# Minibinder substitutions against an Aerococcus cyclophilin-like protein

Target, a cyclophilin-like domain-containing protein from Aerococcus (possibly a single domain of it): MFDVLLETADRTYEAVFYENELTEILVDAMPFTIDLRDFMGQEKVGSIPIKLPSLKAQQVGTVEKGHLYLWANTDLVLFYKTFDTTYSYVNIGYFKNAKEVDALVSATEITVILRKNFNLNR

Starting binder, 64 residues: SKEKAREVGFSVFIFARLAQQNGGVSEEMLEGFAALYRELAKDFTPEEKERLELQLEQVREDVQ

The two are predicted to dock like this:
Amino acid sequence: MFDVLLETADRTYEAVFYENELTEILVDAMPFTIDLRDFMGQEKVGSIPIKLPSLKAQQVGTVEKGHLYLWANTDLVLFYKTFDTTYSYVNIGYFKNAKEVDALVSATEITVILRKNFNLNR
Amino acid sequence: SKEKAREVGFSVFIFARLAQQNGGVSEEMLEGFAALYRELAKDFTPEEKERLELQLEQVREDVQ
């Protein structure tokens, strides 16, 4: 698991990325910025500025509140609700405290800096 | 421009979400949608066009 930080103008969130080929590339490219846009208070989506290897997304059955996904190998997606879907994603990680994503719901657009988390408690 | 490429990418994502909420769309509608966005993107860089094609293919696979 990679420990990562998501920095916004207001506060910094702690998250975890699963270890896989995609997340290794993302972590190695950190820090980088994503501009996330809201869709109907259900999710935010933003373009990843890193070229990723072509991996086939899979139907996940259910998207989960506080989890981070890749859509179309191009966009980061954050869901505020857990719901069933027929759409394909790659689940790449999650917020350590899923409740904290509620603070992000009302913003129409947020700028997020993704960083490696070097300040771990032992 | 990078801004126009972001707006096109977001519009494709919106179309995907709306198609999902409506239980899918016809193949004819998908082809018309793809043709529209390819025309809007004709002056994009090769990288921006590649991203658009990945997004269009993902929509096609998921709404059918």
């Amino acid at each position: 698991m990679f420990d990562v930080l998501l920095e916004t103008a207001d506060r910094t969130y702690e998250a975890v990325f699963y270890e896989n080929e995609l997340t290794e590339i993302l972590v190695d490219a950190m820090p980088f910025t994503i501009d996330l846009r809201d869709f109907m208070g259900q999710e935010k989506v933003g373009s990843i500025p890193i070229k990723l290897p072509s991996l086939k997304a899979q139907q996940v059955g259910t998207v989960e509140k506080g989890h981070l996904y890749l859509w179309a190998n191009t966009d980061l997606v954050l869901f505020y609700k857990t719901f069933d879907t027929t759409y394909s994603y790659v689940n790449i990680g999650y917020f350590k405290n899923a409740k904290e994503v509620d603070a992000l719901v009302s913003a129409t657009e947020i700028t997020v800096i993704l960083r490696k988390n070097f300040n771990l408690n032992r | 421009s990078k801004e126009k490429a972001r707006e096109v990418g977001f519009s494709v994502f919106i179309f995907a979400r709306l198609a999902q909420q409506n239980g899918g769309v016809s193949e004819e509608m998908l082809e018309g949608f793809a043709a529209l966005y390819r025309e809007l993107a004709k002056d994009f860089t090769p990288e921006e066009k590649e991203r658009l094609e990945l997004q269009l293919e993902q929509v096609r696979e998921d709404v059918q």

The site spans several target strands and their neighboring loops. Binder helix 1 lies along target Arg37, Phe39, Glu43, Val45 and Tyr87, while helix 3 meets target Ser47, Trp71, Thr74, Asp75 and Ser88. All structures and effects on binding described here are computed, and none has been tested experimentally.

Each trial makes substitutions in the incumbent, the best binder so far, and is compared with it.

## Trial 1: Gln20 to Asp, Gln55 to Met

Binder Gln20 hydrogen-bonds to target Thr85 and rests against Tyr87. Binder Gln55 touches target Trp71 and Ala72 and hydrogen-bonds to Thr74 and Asp75.

The predicted interface with Asp20 and Met55 is about as good as the incumbent's, so neither is kept. Asp20 preserves the glutamine's contacts, while Met55 retains only target Trp71 and Ala72. The hydrogen bonds of Gln55 may be worth little, though the pairing could hide offsetting effects.

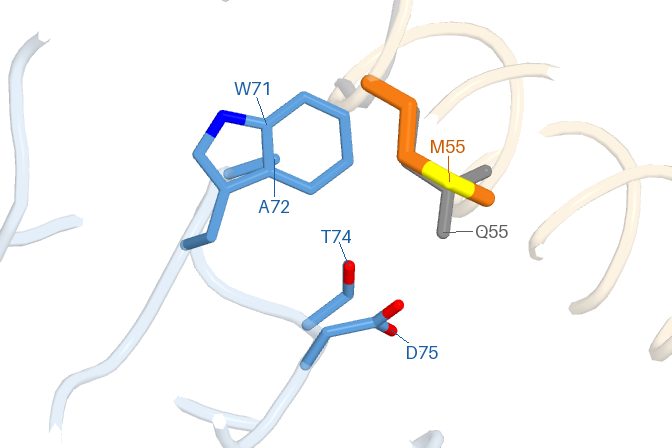
Gln55 to Met near target Trp71, Ala72, Thr74 and Asp75, with the old side chain gray, the new one orange and target residues blue. Throughout, dashed lines are the polar contacts of just the one model drawn; the discussion ignores those that don't recur across predictions.

## Trial 2: Gln20 to Lys, Glu50 to Phe

Binder Gln20 contacts target Thr85 and Tyr87, and binder Glu50 forms a salt bridge with target Lys51.

Predicted target engagement is comparable to that of the incumbent, which stays. Lys20 and Phe50 lie against target Tyr87 and Lys51 respectively, without the former hydrogen bond or salt bridge. Neither polar interaction appears essential.

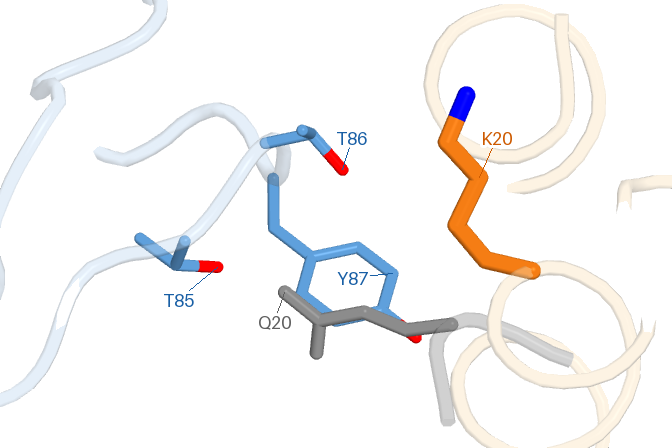
Gln20 to Lys beside target Thr85, Thr86 and Tyr87.

## Trial 3: Phe13 to Tyr

Binder Phe13, on helix 1, sits among target Glu43, Val45, Trp71 and Val77.

The Tyr13 variant is predicted to bind more tightly and becomes the incumbent. Its ring keeps the same neighbors, and the added hydroxyl hydrogen-bonds to target Glu43 and Tyr89. The likely benefit is that it satisfies polar groups bordering a hydrophobic patch without sacrificing packing.

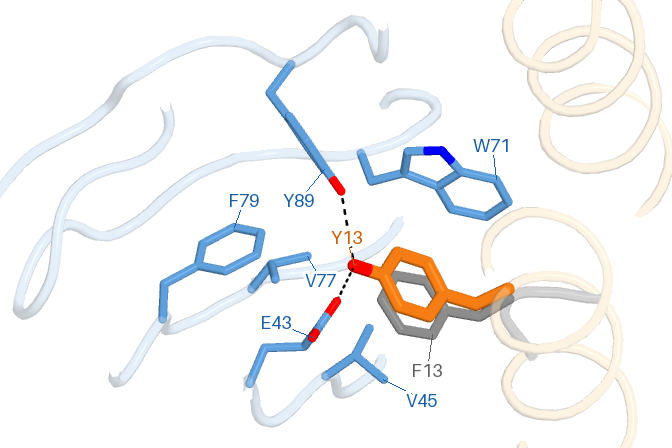
Phe13 to Tyr among target Glu43, Val45, Trp71, Val77, Phe79 and Tyr89.

## Trial 4: Ala5 to Val, Gln55 to Arg

Binder Ala5 has no persistent target contact. Binder Gln55 lies against target Trp71 and hydrogen-bonds to Thr74 and Asp75.

The modeled interface is better than the incumbent's, and both substitutions carry forward. Val5 also makes no lasting contact. Arg55 stays against target Trp71, hydrogen-bonds to Ser47 and forms a salt bridge with Asp75. That charge pairing is a plausible source of the gain, although this trial cannot separate the two changes.

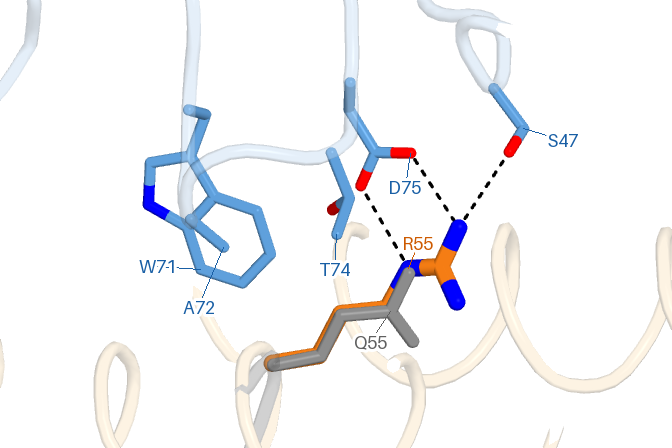
Gln55 to Arg with target Ser47, Trp71, Thr74 and Asp75.

## Trial 5: Arg51 to Ser

Binder Arg51, on helix 3, lies along target Thr74 and hydrogen-bonds to Ser47 and to the backbone of Ile48 and Thr74.

Predicted engagement falls, and Arg51 stays. Ser51 only grazes target Thr74 and seems too short to reach the groups that the arginine bridges.

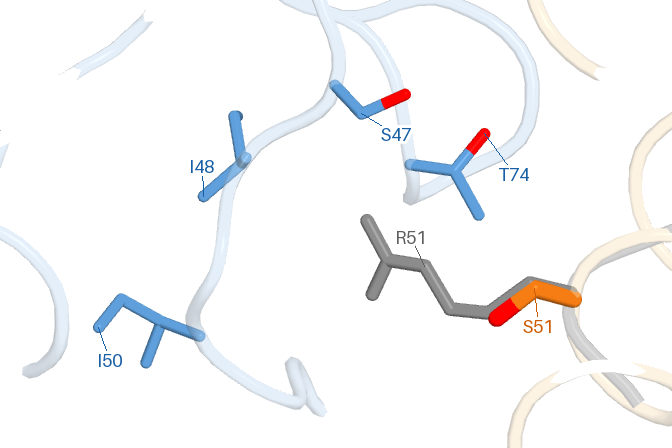
Arg51 to Ser near target Ser47, Ile48, Ile50 and Thr74.

## Trial 6: Arg55 to Tyr

Binder Arg55 touches target Trp71, hydrogen-bonds to Ser47 and pairs with the charge of Asp75.

The Tyr55 variant is expected to bind far more weakly than the incumbent and is dropped. Tyrosine still contacts target Trp71 and hydrogen-bonds to Ser47 and Asp75, but it cannot form a salt bridge. Binder Arg51 and Leu54 also lose interactions with target Thr74. Neutral hydrogen bonds appear to be a poor replacement for the charge.

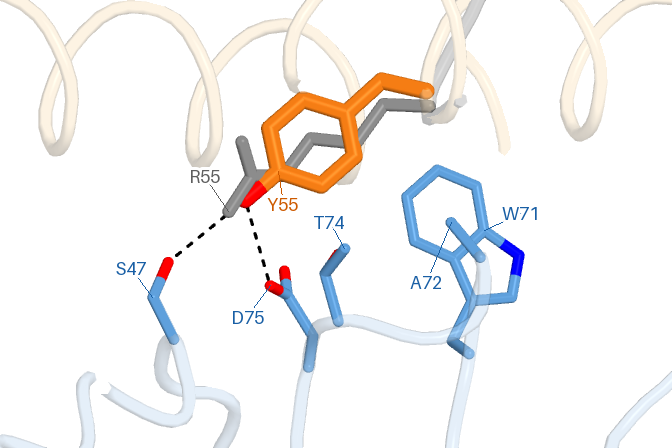
Arg55 to Tyr with target Ser47, Trp71, Ala72 and Asp75.

## Trial 7: Phe10 to His, Arg51 to Trp

Binder Phe10 covers target Arg37, Asp38 and Val45. Binder Arg51 hydrogen-bonds to target Ser47, Ile48 and Thr74.

The predicted interface is much worse than the incumbent's, and both changes are discarded. His10 keeps only target Arg37, while Trp51 leans on Pro49 and makes none of the arginine's hydrogen bonds. Lost packing and lost polar anchoring may both contribute.

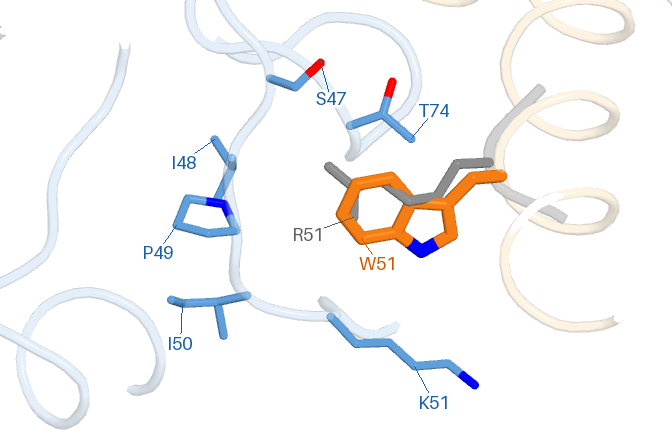
Arg51 to Trp near target Ser47, Ile48, Pro49 and Thr74.

## Trial 8: Arg17 to Gln, Glu50 to Asp

Binder Arg17 touches target Phe39 and Phe83, hydrogen-bonds to Gln42 and forms a salt bridge with Glu43. Binder Glu50 pairs with target Lys51.

Modeled engagement is reduced, so the incumbent stands. Gln17 contacts target Phe39 and hydrogen-bonds to Tyr89, and Asp50 has no stable partner. Both salt bridges disappear. Since the one from Glu50 seemed dispensable in trial 2, Arg17 is the likelier cause, though it is not isolated.

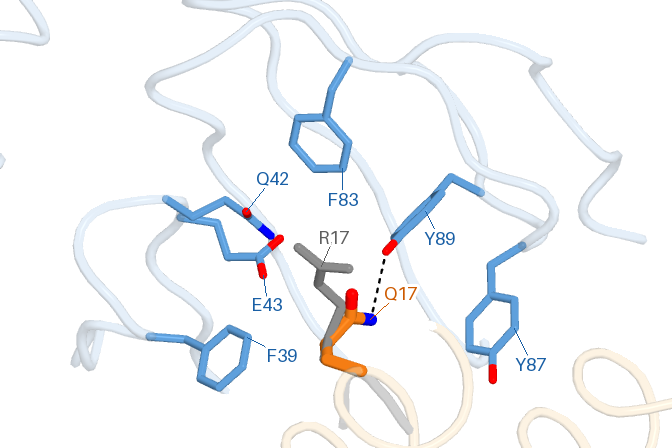
Arg17 to Gln among target Phe39, Gln42, Glu43, Phe83 and Tyr89.

## Trial 9: Ile14 to Arg, Ala16 to Ile

Binder Ile14 rests against target Phe39. Binder Ala16 touches target Trp71 and makes a backbone hydrogen bond to Tyr87.

This variant is predicted to bind less tightly and is not kept. The contacts offer no clear explanation, as the old ones persist and Ile16 adds packing against target Tyr87. A charge beside target Phe39, or extra bulk at binder position 16, could be unfavorable.

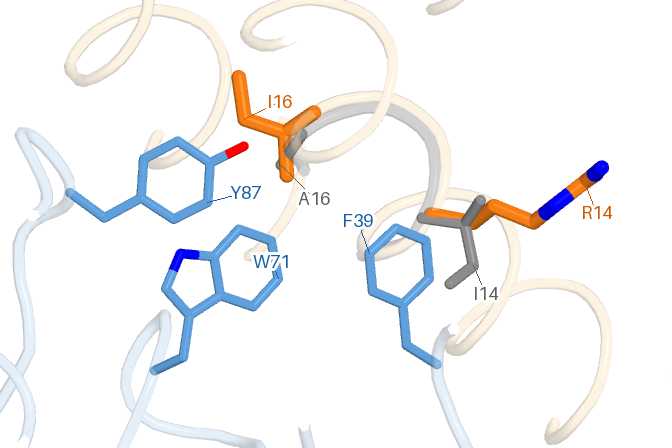
Ile14 to Arg and Ala16 to Ile with target Phe39, Trp71 and Tyr87.

## Trial 10: Arg55 to Met

Binder Arg55 combines contact with target Trp71 and polar bonds to Ser47 and Asp75.

The computed interface is far poorer than the incumbent's, and Arg55 remains. Met55 keeps only target Trp71, suggesting that a long, flexible chain is insufficient without the charged tip. Methionine seemed harmless in trial 1, but there it replaced a glutamine, with no salt bridge to lose.

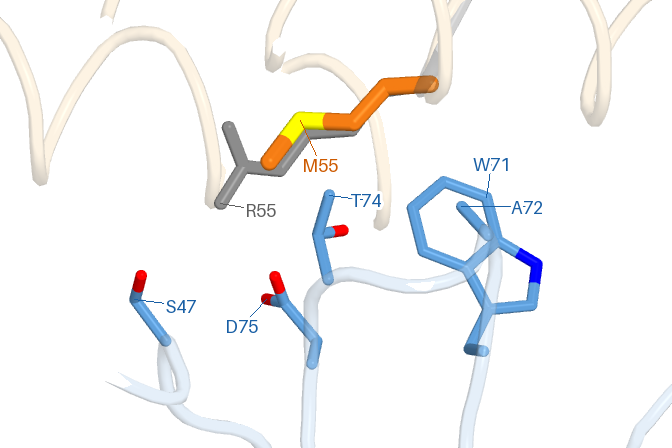
Arg55 to Met near target Ser47, Trp71, Thr74 and Asp75.

## Trial 11: Arg55 to His

Binder Arg55 reaches along target Trp71 to Ser47 and Asp75.

Predicted engagement drops sharply, and the substitution is rejected. His55 touches target Trp71 and hydrogen-bonds to Thr74 and Asp75, but it is shorter than arginine and usually uncharged. The tyrosine, methionine and histidine variants all lack the salt bridge, which supports a central role for it.

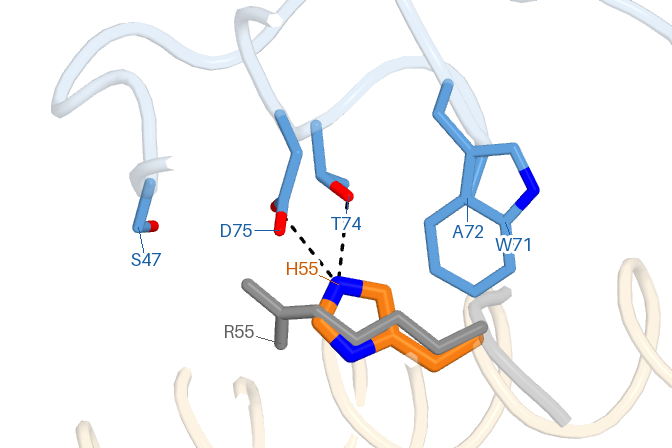
Arg55 to His with target Ser47, Trp71, Thr74 and Asp75.

## Trial 12: Gln20 to His

Binder Gln20 hydrogen-bonds to target Thr85 and lies against Tyr87, with a backbone hydrogen bond there too.

The His20 variant is expected to bind more weakly, so Gln20 stays. Histidine still touches target Tyr87 but hydrogen-bonds only to Thr86. Lys20 also lacked the Thr85 bond without an evident penalty, so the ring's fit against this loop may be the problem.

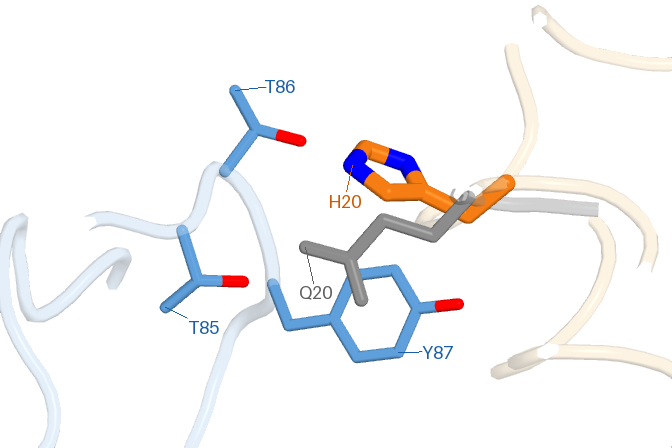
Gln20 to His beside target Thr85, Thr86 and Tyr87.

## Trial 13: Leu54 to Tyr

Binder Leu54, on helix 3, rests against target Thr74.

The predicted interface is worse than the incumbent's, and leucine is retained. Tyr54 touches the same threonine and gains no partner for its larger ring or hydroxyl. The contacts do not clearly account for the decline.

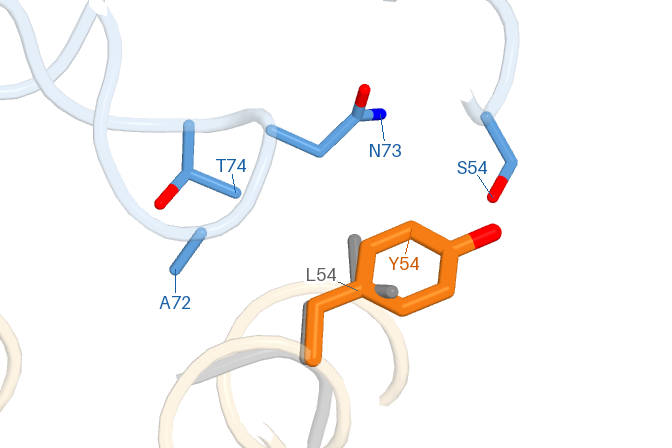
Leu54 to Tyr near target Ser54, Ala72, Asn73 and Thr74.

## Trial 14: Arg51 to Asn

Binder Arg51 links target Ser47 with the backbone of Ile48 and Thr74.

Modeled engagement is lower, and the incumbent is unchanged. Asn51 touches target Thr74 but makes none of those hydrogen bonds. As with serine, polarity without reach appears insufficient.

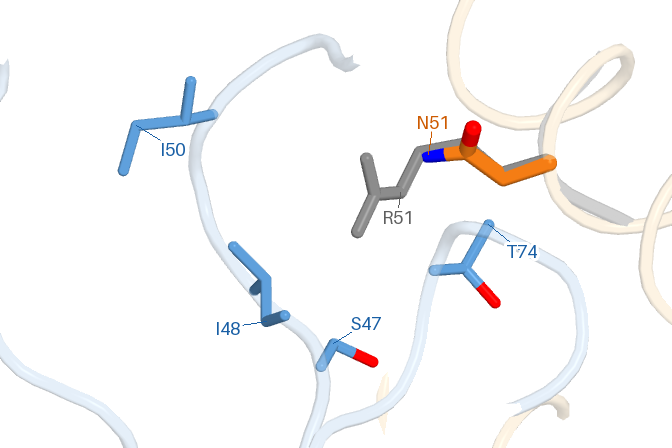
Arg51 to Asn near target Ser47, Ile48, Ile50 and Thr74.

## Trial 15: Glu7 to Asn, Arg51 to Leu

Binder Glu7 forms a salt bridge with target Arg37, and binder Arg51 bonds to target Ser47, Ile48 and Thr74.

The variant is predicted to bind less well and is set aside. Asn7 makes a neutral hydrogen bond to target Arg37, while Leu51 scarcely meets Thr74. Losing Arg51 could explain the result alone, which leaves the value of Glu7 uncertain.

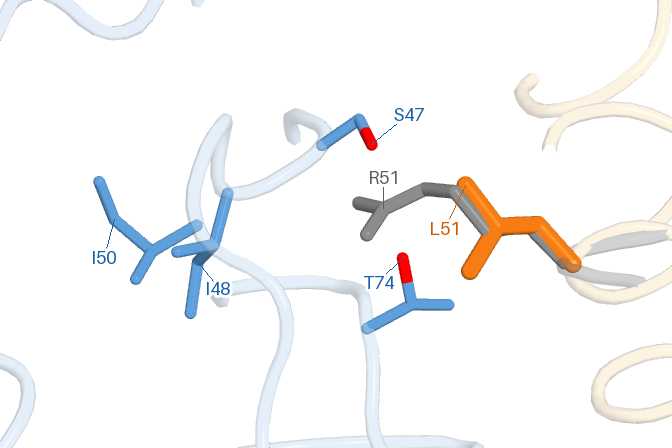
Arg51 to Leu near target Ser47, Ile48, Ile50 and Thr74.

## Trial 16: Gln58 to Tyr

Binder Gln58 lies against target Trp71 and Ala72.

The computed interface is poorer than the incumbent's, so Gln58 remains. Tyr58 keeps both neighbors and adds target Ala57, while binder Arg17 loses some contacts on the other helix. The ring may shift how the binder sits, but the cause is unclear.

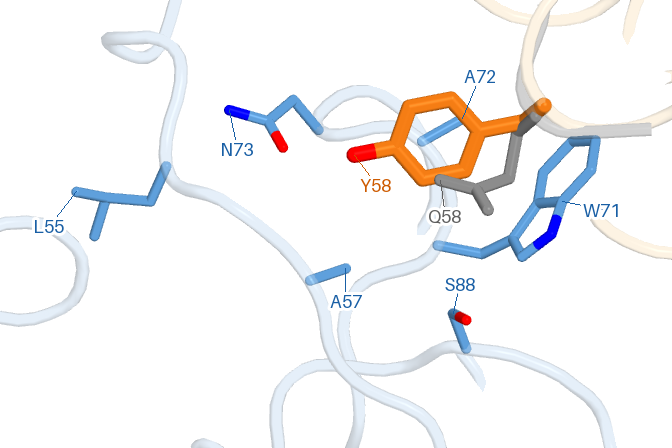
Gln58 to Tyr with target Ala57, Trp71 and Ala72.

## Trial 17: Ala16 to Gly, Gln21 to Met

Binder Ala16 touches target Trp71 and makes a backbone hydrogen bond to Tyr87. Binder Gln21 only brushes target Phe39, Met40 and Gln42.

Predicted engagement improves, and this variant becomes the incumbent. Met21 settles against target Phe39 and Met40, nonpolar partners suited to its side chain. Gly16 gives up target Trp71 but keeps the backbone bond, and binder Arg17 now contacts Tyr87. Added hydrophobic packing, a closer approach to the loop, or both could explain the gain.

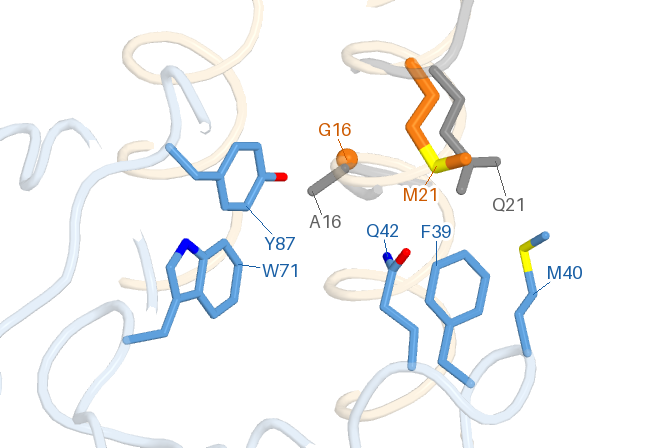
Gln21 to Met and Ala16 to Gly with target Phe39, Met40, Trp71 and Tyr87.

## Trial 18: Phe10 to Tyr

Binder Phe10 lies against target Arg37 and Val45.

The Tyr10 variant is expected to bind about as well as the incumbent and is not adopted. It preserves that packing and adds a hydrogen bond to the backbone of target Asp38. The new bond may only repay the cost of stripping water from the hydroxyl.

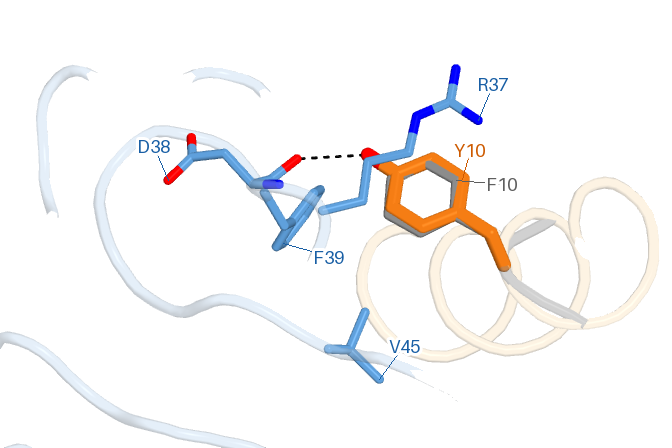
Phe10 to Tyr with target Arg37, Asp38, Phe39 and Val45.

## Trial 19: Arg6 to Leu

Binder Arg6 forms salt bridges with target Asp35 and Glu109.

The predicted interface is on a par with the incumbent's, and Arg6 stays. Leu6 makes only glancing contact with target Asp35 and Ser47. These salt bridges seem to add little, perhaps because water competes for them at the edge of the site.

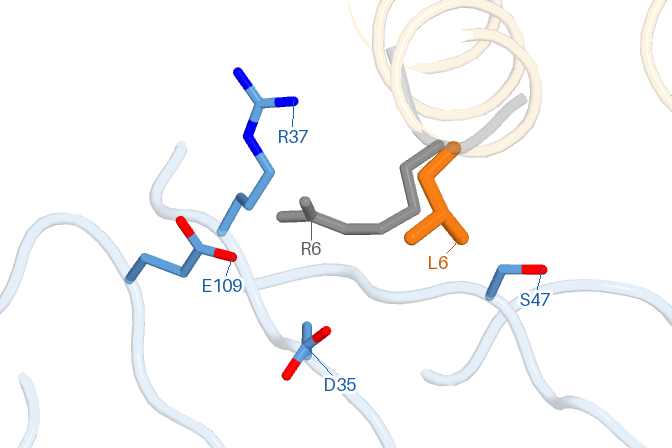
Arg6 to Leu near target Asp35, Arg37, Ser47 and Glu109.

## The final design

The best design overall comes from trial 17: SKEKVREVGFSVYIFGRLAQMNGGVSEEMLEGFAALYRELAKDFTPEEKERLELRLEQVREDVQ

It carries Ala5 to Val, Phe13 to Tyr, Ala16 to Gly, Gln21 to Met and Gln55 to Arg. Its interface is modeled with confidence and is predicted to be far better than that of the starting binder.

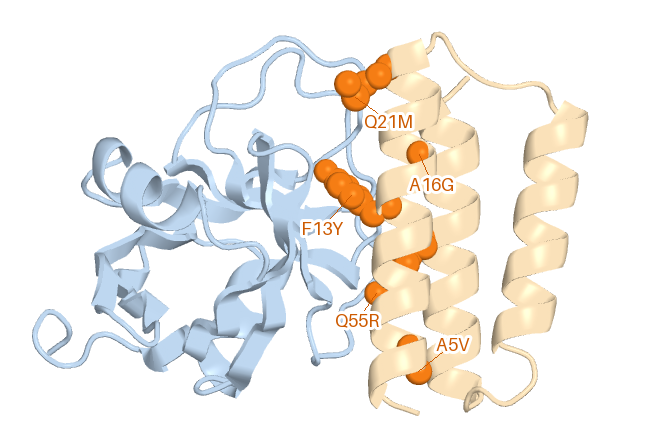
The final complex, with the target pale blue, the binder pale orange and side chains that differ from the start as orange spheres.

## What this target wants from a binder

On helix 3, the predictions favor arginine at both 51 and 55. Binder Arg55 pairs with target Asp75 while lying against Trp71, and uncharged replacements carry large predicted penalties. Binder Arg51 reaches target Ser47 and the backbone of Ile48 and Thr74, which no tested alternative does.

On helix 1, they favor Tyr13, with its ring against target Val45, Trp71 and Val77 and its hydroxyl toward Glu43. Phenylalanine or tyrosine suits binder position 10. Evidence from paired substitutions also supports Arg17 opposite target Glu43, nonpolar residues at 14 and 21 around target Phe39, and a small residue at 16 beside target Tyr87.

Binder positions 6 and 50 appear tolerant despite their salt bridges. The predictions argue against removing either helix 3 arginine, placing histidine at 20, or enlarging 54 or 58 to tyrosine.